# Fitting an antibody to a bacterial cyclophilin-like domain

How do you grip a surface made largely of loops, where charged, polar and aromatic side chains sit close together? Every polar group that a binder covers gives up water and needs a partner in return. That is the problem posed by this site on a bacterial cyclophilin-like domain-containing protein, approached here with a ranked series of antibody Fv variants. All structures and outcomes are computational predictions, with no experimental check.

Target: MHSITLLLGGKTLVASLEDNSASRDFLALLPLELELSDYGASEKIADLPKKLSTLDVPSGHSAKVGDLTYYAPWGNLAIFYRDHGYAQGLIPLGRIDTGKELMKFSGKQEIRIEKSGLIESKQLKSHFNKE

Starting Fv: VH: QVQLVQSGAEVKKPGASVKVSCKASGYTFTNYLINWMRQAPGQGLEWMGWIAPNRGGTKYADKFQGRVTFTLDTSISTAYMELSRLRSDDTAVYYCARPWGRDGSLAYWGQGTLVTVSS VL: DVVMTQSPLSLPVTLGQPASISCRSSQSLLDNFGKIILHWYLQKPGQSPQLLIYKGSNRFSGVPDRFSGSGSGTDFTLKISRVEAEDVGVYYCMQFLSSPITFGQGTKLEIK

Predicted complex (target, then binder):
Amino acid sequence: MHSITLLLGGKTLVASLEDNSASRDFLALLPLELELSDYGASEKIADLPKKLSTLDVPSGHSAKVGDLTYYAPWGNLAIFYRDHGYAQGLIPLGRIDTGKELMKFSGKQEIRIEKSGLIESKQLKSHFNKE
Amino acid sequence: QVQLVQSGAEVKKPGASVKVSCKASGYTFTNYLINWMRQAPGQGLEWMGWIAPNRGGTKYADKFQGRVTFTLDTSISTAYMELSRLRSDDTAVYYCARPWGRDGSLAYWGQGTLVTVSS
Amino acid sequence: DVVMTQSPLSLPVTLGQPASISCRSSQSLLDNFGKIILHWYLQKPGQSPQLLIYKGSNRFSGVPDRFSGSGSGTDFTLKISRVEAEDVGVYYCMQFLSSPITFGQGTKLEIK
Repeated sequence: MHSITLLLGGKTLVASLEDNSASRDFLALLPLELELSDYGASEKIADLPKKLSTLDVPSGHSAKVGDLTYYAPWGNLAIFYRDHGYAQGLIPLGRIDTGKELMKFSGKQEIRIEKSGLIESKQLKSHFNKE
Repeated sequence: QVQLVQSGAEVKKPGASVKVSCKASGYTFTNYLINWMRQAPGQGLEWMGWIAPNRGGTKYADKFQGRVTFTLDTSISTAYMELSRLRSDDTAVYYCARPWGRDGSLAYWGQGTLVTVSS
Repeated sequence: DVVMTQSPLSLPVTLGQPASISCRSSQSLLDNFGKIILHWYLQKPGQSPQLLIYKGSNRFSGVPDRFSGSGSGTDFTLKISRVEAEDVGVYYCMQFLSSPITFGQGTKLEIK
């Protein structure tokens, strides 16, 4: 299990990744900045810059609230804020451990996803002062 | 209407390869997986794997790993299955199929392609 | 691999009479919500398989209501309340939960 941080506006969510070929590929892409938008009434989605491996993954998955997943047919991250029935090609990556209620926002929202590290208040100030 | 139309029957010798096409119409090709199955004469169905037309991605059944390759030509909404190093026990009708919706079962099937492998 | 075992393999039936086909899986086919990820297909003579029942008990669009499905985690049943001539063919159960996807051996339904 690897811990990751999702930065949604000024708020922080903490998640854990499972250990499978898709989740290892996802971890290797971090940090990511993505624009989340709704698909239906159960999930936020964003395209990933690279497809993830499906070598050792199950046929599909039934998602629970807080699941982080990869939908292989479209190549997108899918983060569930409501339960969703079984879908072939839906690959579990992990789940949100804290803050999953924050995923019920309206409209499109930028998100930053990174490996967990919480010394970032000083780093945020330096990001604003680059150059 | 959703249709999957496959290429015609083929006769091959052992050791050859075969490439079966599956042309889709009546829906957005890139939105749904294409699954491949086969059925030996008088036998049941066997799943071979799937390909994701949007951004790619494949899953092959272990039995066929290393011998089967799924490809696409999205400009003509067509999926392909190529099986290499053919053996006589690869004689079968080969099917493509897609799910209905994202979370449904395989509802739409091609008409099947008979591949005969004989010496 | 999940093994799917159907019975009977041959099912002669008189027109208008009920029919019942059994399917057993070597592992539970319940997803993490307790939903059955098992489906039923009919392959009529000379045709491709057609979806009848999905997720254990749900009829696919256009399937007559004389078809019904039921089951538990490993034992599943397809019933036809009154067999018609158009119901002739081979019936397959399919598990869609685990890779590789696997089918039962088939049950050939024939009119006596």

Numbering runs sequentially along each chain. Antibody residues are marked heavy or light, and all others belong to the target. Each step is compared with the parent sequence, meaning the best design so far.

## 1. Heavy N54R

Heavy N54R, in CDR-H2, is predicted to be beneficial and is carried forward. The asparagine lies against target Trp74 and hydrogen-bonds to its backbone. Arginine still rests on Trp74 but trades that bond for a salt bridge to Asp47. Pairing with this acid probably explains the gain.

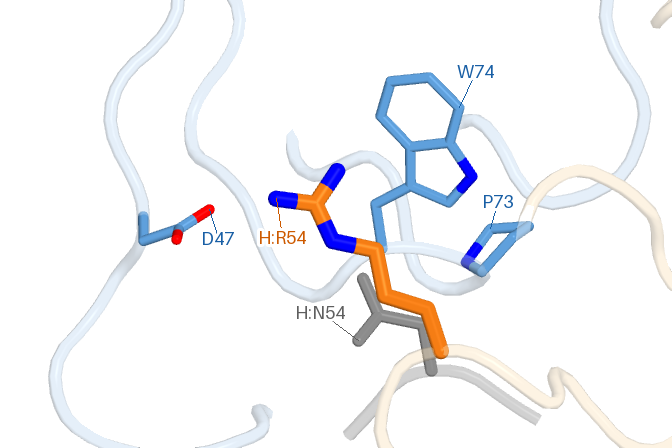
Heavy N54R, with the old side chain in gray, the new one in orange, and target Asp47, Pro73 and Trp74 in blue. Here and below, any dashes link polar atoms that lie close in one sampled model; the description keeps to bonds found in a majority of the models.

## 2. Light F96T

Light F96T, in CDR-L3, greatly outperforms the parent sequence in silico and is kept. Phenylalanine leans on target Gln88 while its backbone hydrogen-bonds to Ser59 and Tyr86. With threonine, the backbone partners become Tyr86 and Gln88. A small polar side chain may help the loop present its main chain to the glutamine.

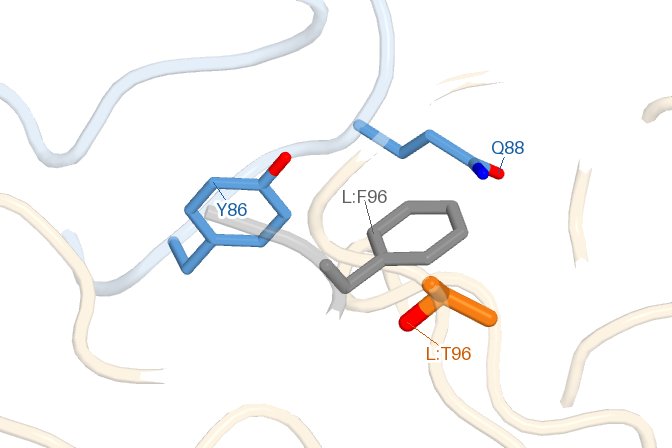
Light F96T beside target Tyr86 and Gln88.

## 3. Light I101N

The prediction for light I101N, also in CDR-L3, is neutral, so the parent sequence stays. Isoleucine only grazes target Gln88, whereas asparagine hydrogen-bonds to it. The new bond may do little more than repay the cost of taking two amides out of water.

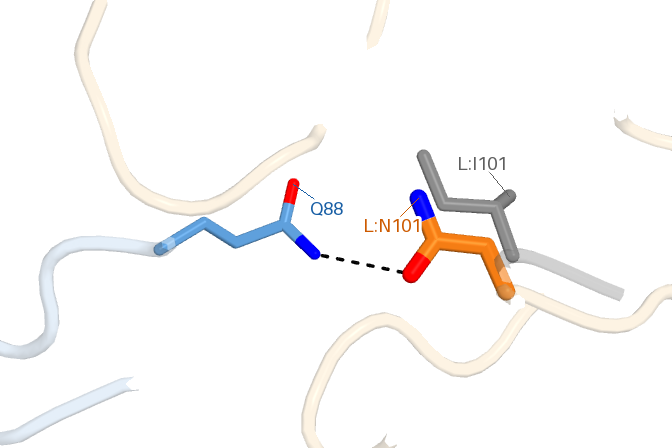
Light I101N next to target Gln88.

## 4. Heavy W50V and R54Y

Together, heavy W50V and R54Y are predicted to be strongly deleterious and are dropped. In the parent sequence, heavy Trp50 covers target Pro73 and heavy Arg54 pairs with Asp47. Valine offers much less surface and tyrosine has no positive charge. Either could matter, but the variant cannot be placed reliably, so its contacts are unknown.

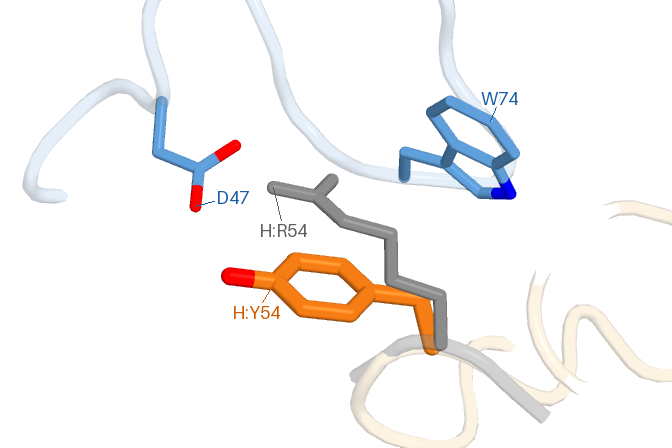
Heavy R54Y near target Asp47 and Trp74, with the variant overlaid on the parent's pose.

## 5. Heavy R102S and light F33N

Combining heavy R102S with light F33N underperforms badly in silico. Heavy Arg102, in CDR-H3, forms a salt bridge with target Glu43 and lies against His84 and Ala87, while light Phe33, in CDR-L1, rests on Ser62 and Lys64. Serine cannot replace the arginine's reach or charge. Still, no dependable pose emerges, and the two effects cannot be separated.

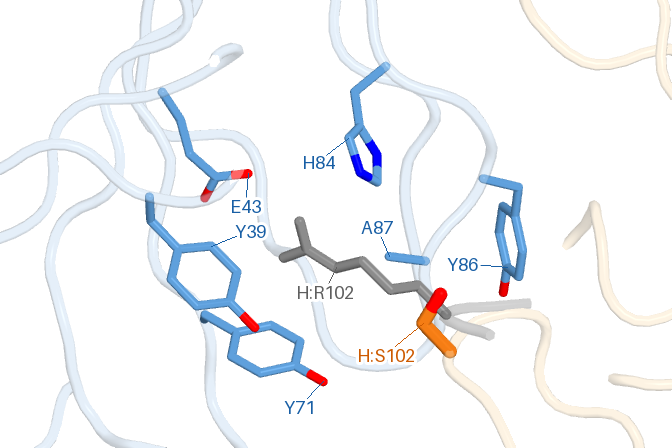
Heavy R102S among target Tyr39, Glu43, Tyr71, His84 and Ala87.

## 6. Heavy R54E

Heavy R54E is predicted to be highly deleterious. Glutamate stays against target Trp74 and even hydrogen-bonds to it, but this position's salt bridge to Asp47 disappears, as does the one from heavy Arg102 to Glu43. The likely trouble is a negative charge facing an acidic patch.

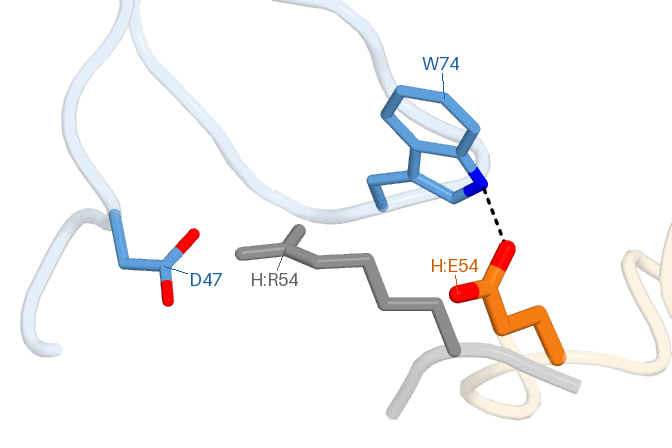
Heavy R54E with target Asp47 and Trp74.

## 7. Light F33W

With light F33W, the design underperforms by a wide margin in silico. Phenylalanine sits against target Ser62 and Lys64, but the tryptophan variant has no trustworthy pose to compare. Keeping an aromatic ring is evidently not enough, and the contacts do not say why.

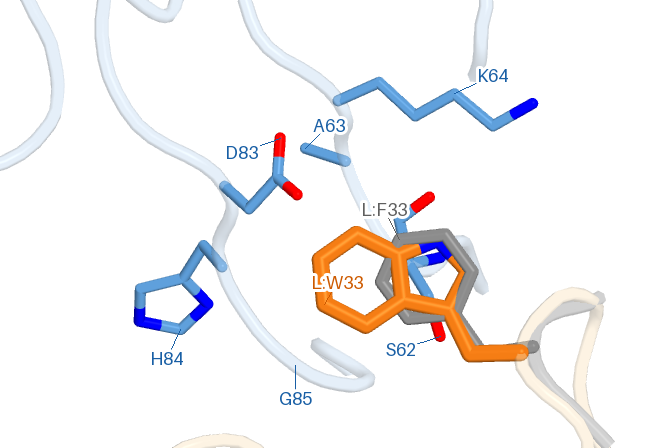
Light F33W overlaid on the parent's pose, near target Ser62, Lys64 and Asp83.

## 8. Light F33R

Light F33R is predicted to be strongly deleterious. It replaces the ring beside target Ser62 and Lys64 with a flexible, positively charged chain. The modelled complex is too uncertain to show where the arginine goes, leaving the cause open.

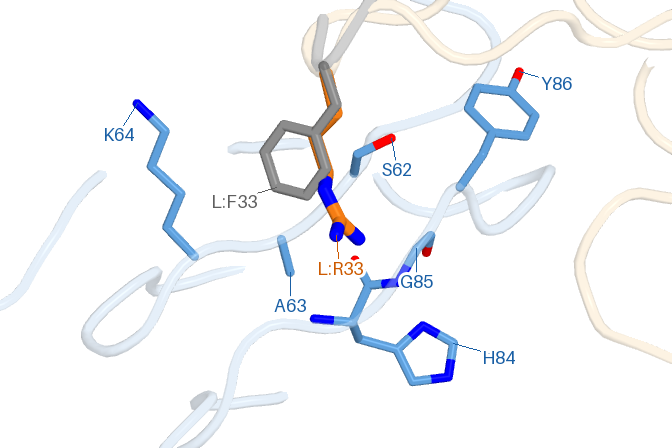
Light F33R overlaid on the parent's pose, near target Ser62, Lys64 and His84.

## 9. Heavy D103M and light T96Y

Heavy D103M plus light T96Y underperforms in silico and is not kept. The aspartate only brushes target Tyr86 and Gln88, whereas methionine settles against Tyr71 and Ala87. Light Tyr96 adds packing on Gln88 but loses the backbone bond to Tyr86, and heavy Arg102 loses its main-chain bond to Gln88. The extra packing may not make up for these hydrogen bonds, though neither substitution can be blamed alone.

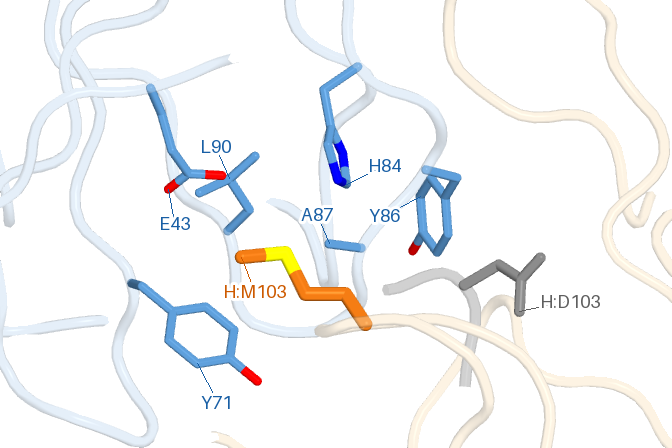
Heavy D103M near target Tyr71, Tyr86 and Ala87, with the parent overlaid on the new pose.

## 10. Light L97W

A strongly deleterious effect is predicted for light L97W in CDR-L3. Leucine both nestles against target Tyr86 and bonds to it through the backbone, and tryptophan retains only the packing. Heavy Arg55 also loses its salt bridge to Asp47, suggesting that the bulky ring disturbs how the whole Fv sits.

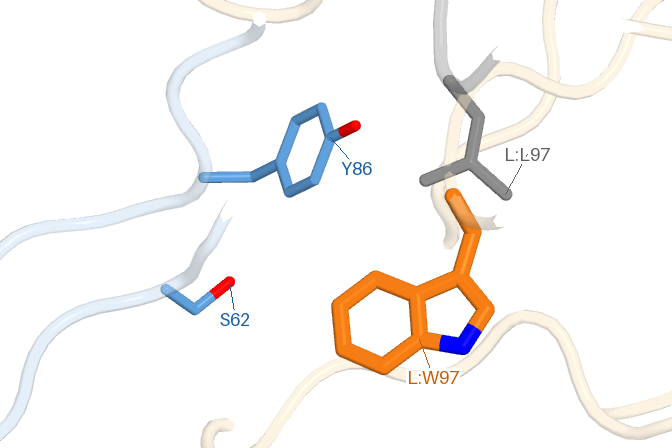
Light L97W beside target Ser62 and Tyr86.

## 11. Light L97H and S99D

Light L97H with light S99D underperforms severely in silico. The original leucine holds target Tyr86, and the serine's backbone bonds to Ser59. Histidine may be a poorer packing partner and aspartate costly to bury, but without a reliable pose both ideas remain conjecture.

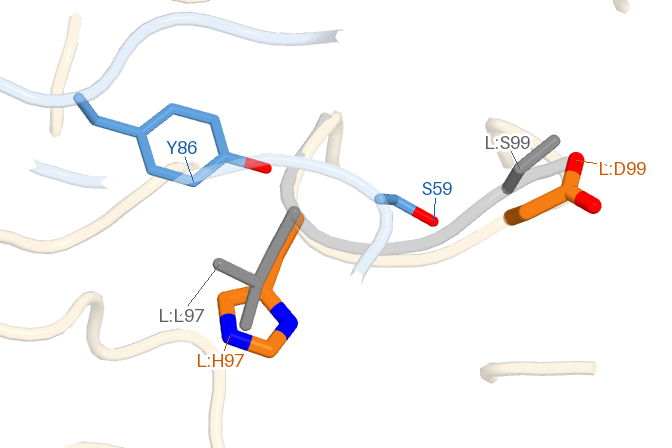
Light L97H and S99D overlaid on the parent's pose, with target Ser59 and Tyr86.

## 12. Heavy R55G, light D31N and light F33L

Heavy R55G, light D31N and light F33L are jointly predicted to be highly deleterious. Heavy Arg55, in CDR-H2, pairs with target Asp47 and hydrogen-bonds to the backbones of Leu48, Trp74 and Gly75, work that glycine has no side chain to do. Light Asp31 and light Phe33 both contact Ser62. No credible pose results, and any of the three could contribute.

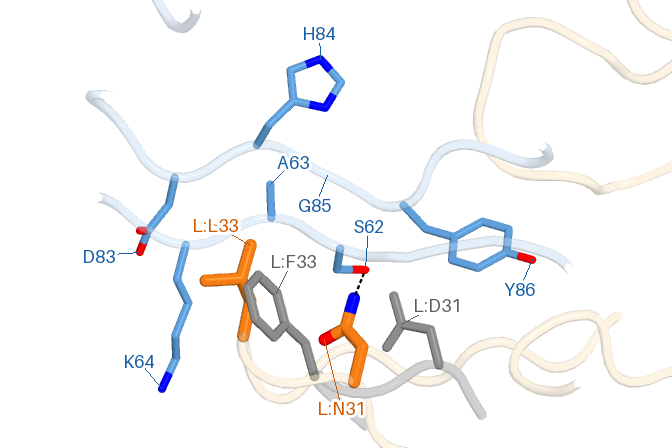
Light F33L and D31N near target Ser62, Lys64 and Tyr86.

## 13. Heavy A52S, heavy R54N and light I101F

The combination of heavy A52S, heavy R54N and light I101F greatly underperforms in silico. Serine adds a bond to the backbone of target Pro73, and phenylalanine makes fuller contact with Gln88 than isoleucine does. Asparagine keeps Trp74 but gives up the Asp47 salt bridge. Steps 1 and 6 make that loss a plausible contributor, although it is not isolated here.

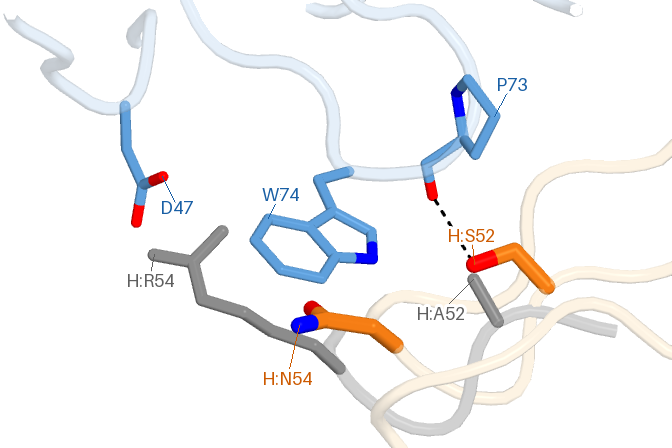
Heavy R54N and A52S with target Asp47, Pro73 and Trp74.

## 14. Heavy R55I and light F33T

Pairing heavy R55I with light F33T is predicted to be strongly deleterious. The pose shifts, with isoleucine meeting target Lys51, Tyr70 and Ala72, and threonine touching Asp83 and His84 in place of Ser62 and Lys64. Both CDR-H2 salt bridges to Asp47 vanish, and the new packing seems a poor exchange for them.

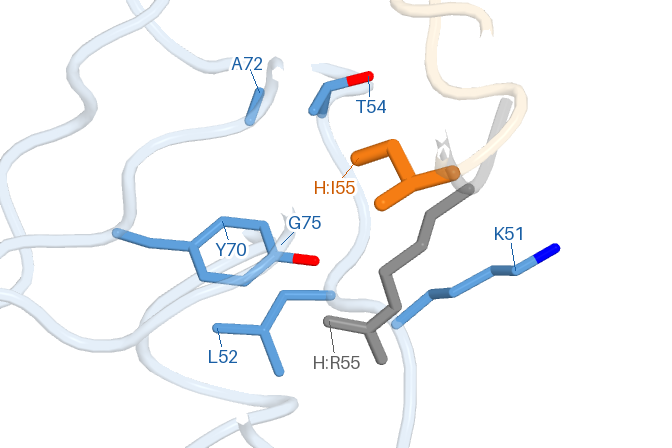
Heavy R55I near target Lys51, Tyr70 and Ala72, with the parent overlaid on the new pose.

## 15. Light F33R and S99L

Light F33R with light S99L outperforms in silico, and both join the parent sequence. Arginine keeps the contacts with target Ser62 and Lys64 and forms a salt bridge to Asp83, despite the lysine's like charge nearby. Leucine preserves the backbone bond to Ser59, and light Asn32 picks up His61. Since light F33R alone fares so poorly in step 8, the leucine makes the difference in this background, though its own contacts do not explain how.

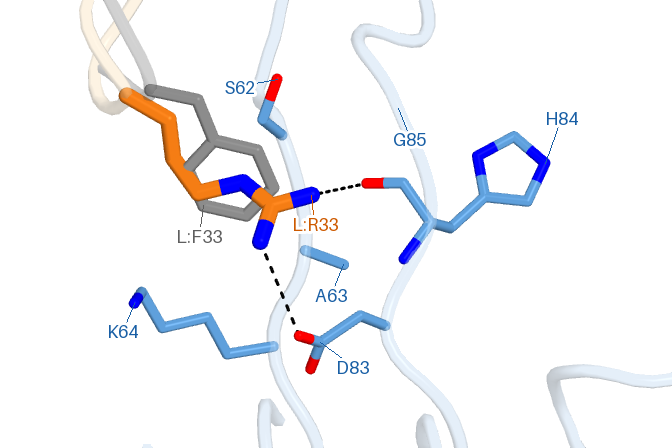
Light F33R among target Ser62, Lys64 and Asp83.

## 16. Light T96V

Light T96V is predicted to be deleterious, so threonine stays. Valine has nearly the same shape, with a methyl replacing the hydroxyl. It rests on target Tyr86, but one backbone bond switches from Gln88 to Ser59, and heavy Arg54 loses its bridge to Asp47. The hydroxyl may help set the loop's geometry, even though threonine's bonds to the target come from its main chain.

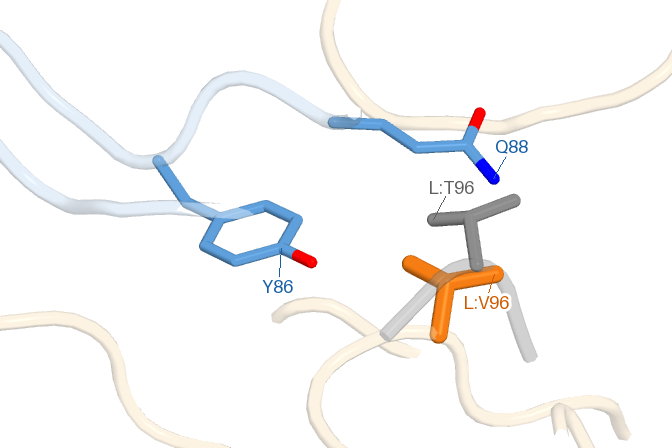
Light T96V beside target Tyr86 and Gln88.

## 17. Light R33S, L99Y and I101N

Light R33S, L99Y and I101N together are predicted to be beneficial and are kept. Serine surrenders the salt bridge to target Asp83 and scarcely reaches Ser62. Tyrosine retains the backbone bond to Ser59 while lying against Ser59 and Gln88, and asparagine adds a hydrogen bond to Gln88. Enclosing that glutamine may outweigh the lost bridge, but no single substitution earns the credit, and light I101N alone is neutral in step 3.

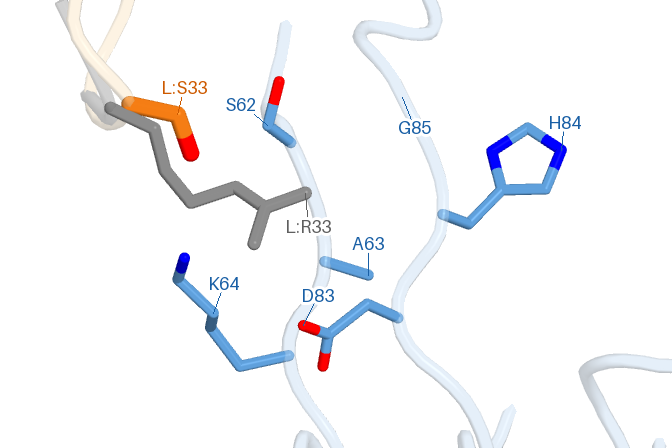
Light R33S near target Ser62, Lys64 and Asp83.

## What this target wants from a binder

The best design comes from step 17 and far outperforms the start in silico, with a confidently predicted interface. It differs from the start by heavy N54R and light F33S, F96T, S99Y and I101N.

Final Fv: VH: QVQLVQSGAEVKKPGASVKVSCKASGYTFTNYLINWMRQAPGQGLEWMGWIAPRRGGTKYADKFQGRVTFTLDTSISTAYMELSRLRSDDTAVYYCARPWGRDGSLAYWGQGTLVTVSS VL: DVVMTQSPLSLPVTLGQPASISCRSSQSLLDNSGKIILHWYLQKPGQSPQLLIYKGSNRFSGVPDRFSGSGSGTDFTLKISRVEAEDVGVYYCMQTLSYPNTFGQGTKLEIK

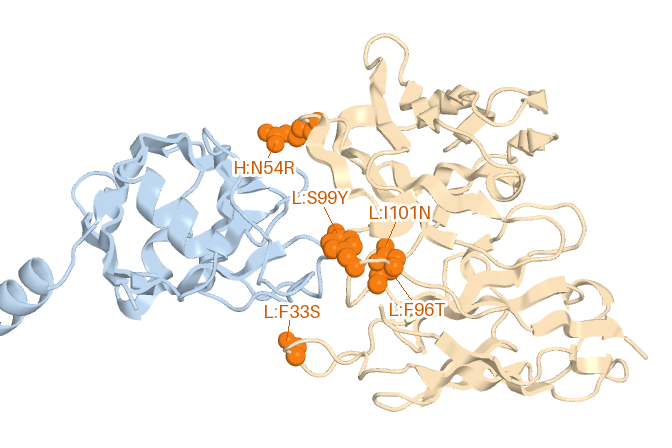
The final complex, with the target pale blue, the Fv pale orange, and side chains that differ from the start as orange spheres.

On the heavy chain, the predictions favor long, positively charged side chains facing the target's acids: heavy Arg54 and heavy Arg55 at Asp47, and heavy Arg102 at Glu43. Heavy Trp50 and heavy Ala52 supply nonpolar contact with Pro73. The evidence is firmest for heavy Arg54, because the others change only in combinations.

On the light chain, they favor backbone hydrogen bonds from CDR-L3 to Ser59, Tyr86 and Gln88, supported by small, polar light Thr96 and aliphatic light Leu97. Aromatic light Tyr99 and the amide of light Asn101 flank Gln88, with support only as part of a set. Light Asp31 and light Asn32 give Ser62 polar partners, while light position 33 depends on context, accepting arginine or serine only in variants that also carry a larger residue at light position 99.

The predictions argue against an acid at heavy position 54, phenylalanine or valine at light position 96, tryptophan at light positions 33 or 97, and combinations that remove the interface arginines. Added packing tends to fare poorly when it comes at the expense of the salt bridges to Asp47 or the backbone bonds around Tyr86 and Gln88.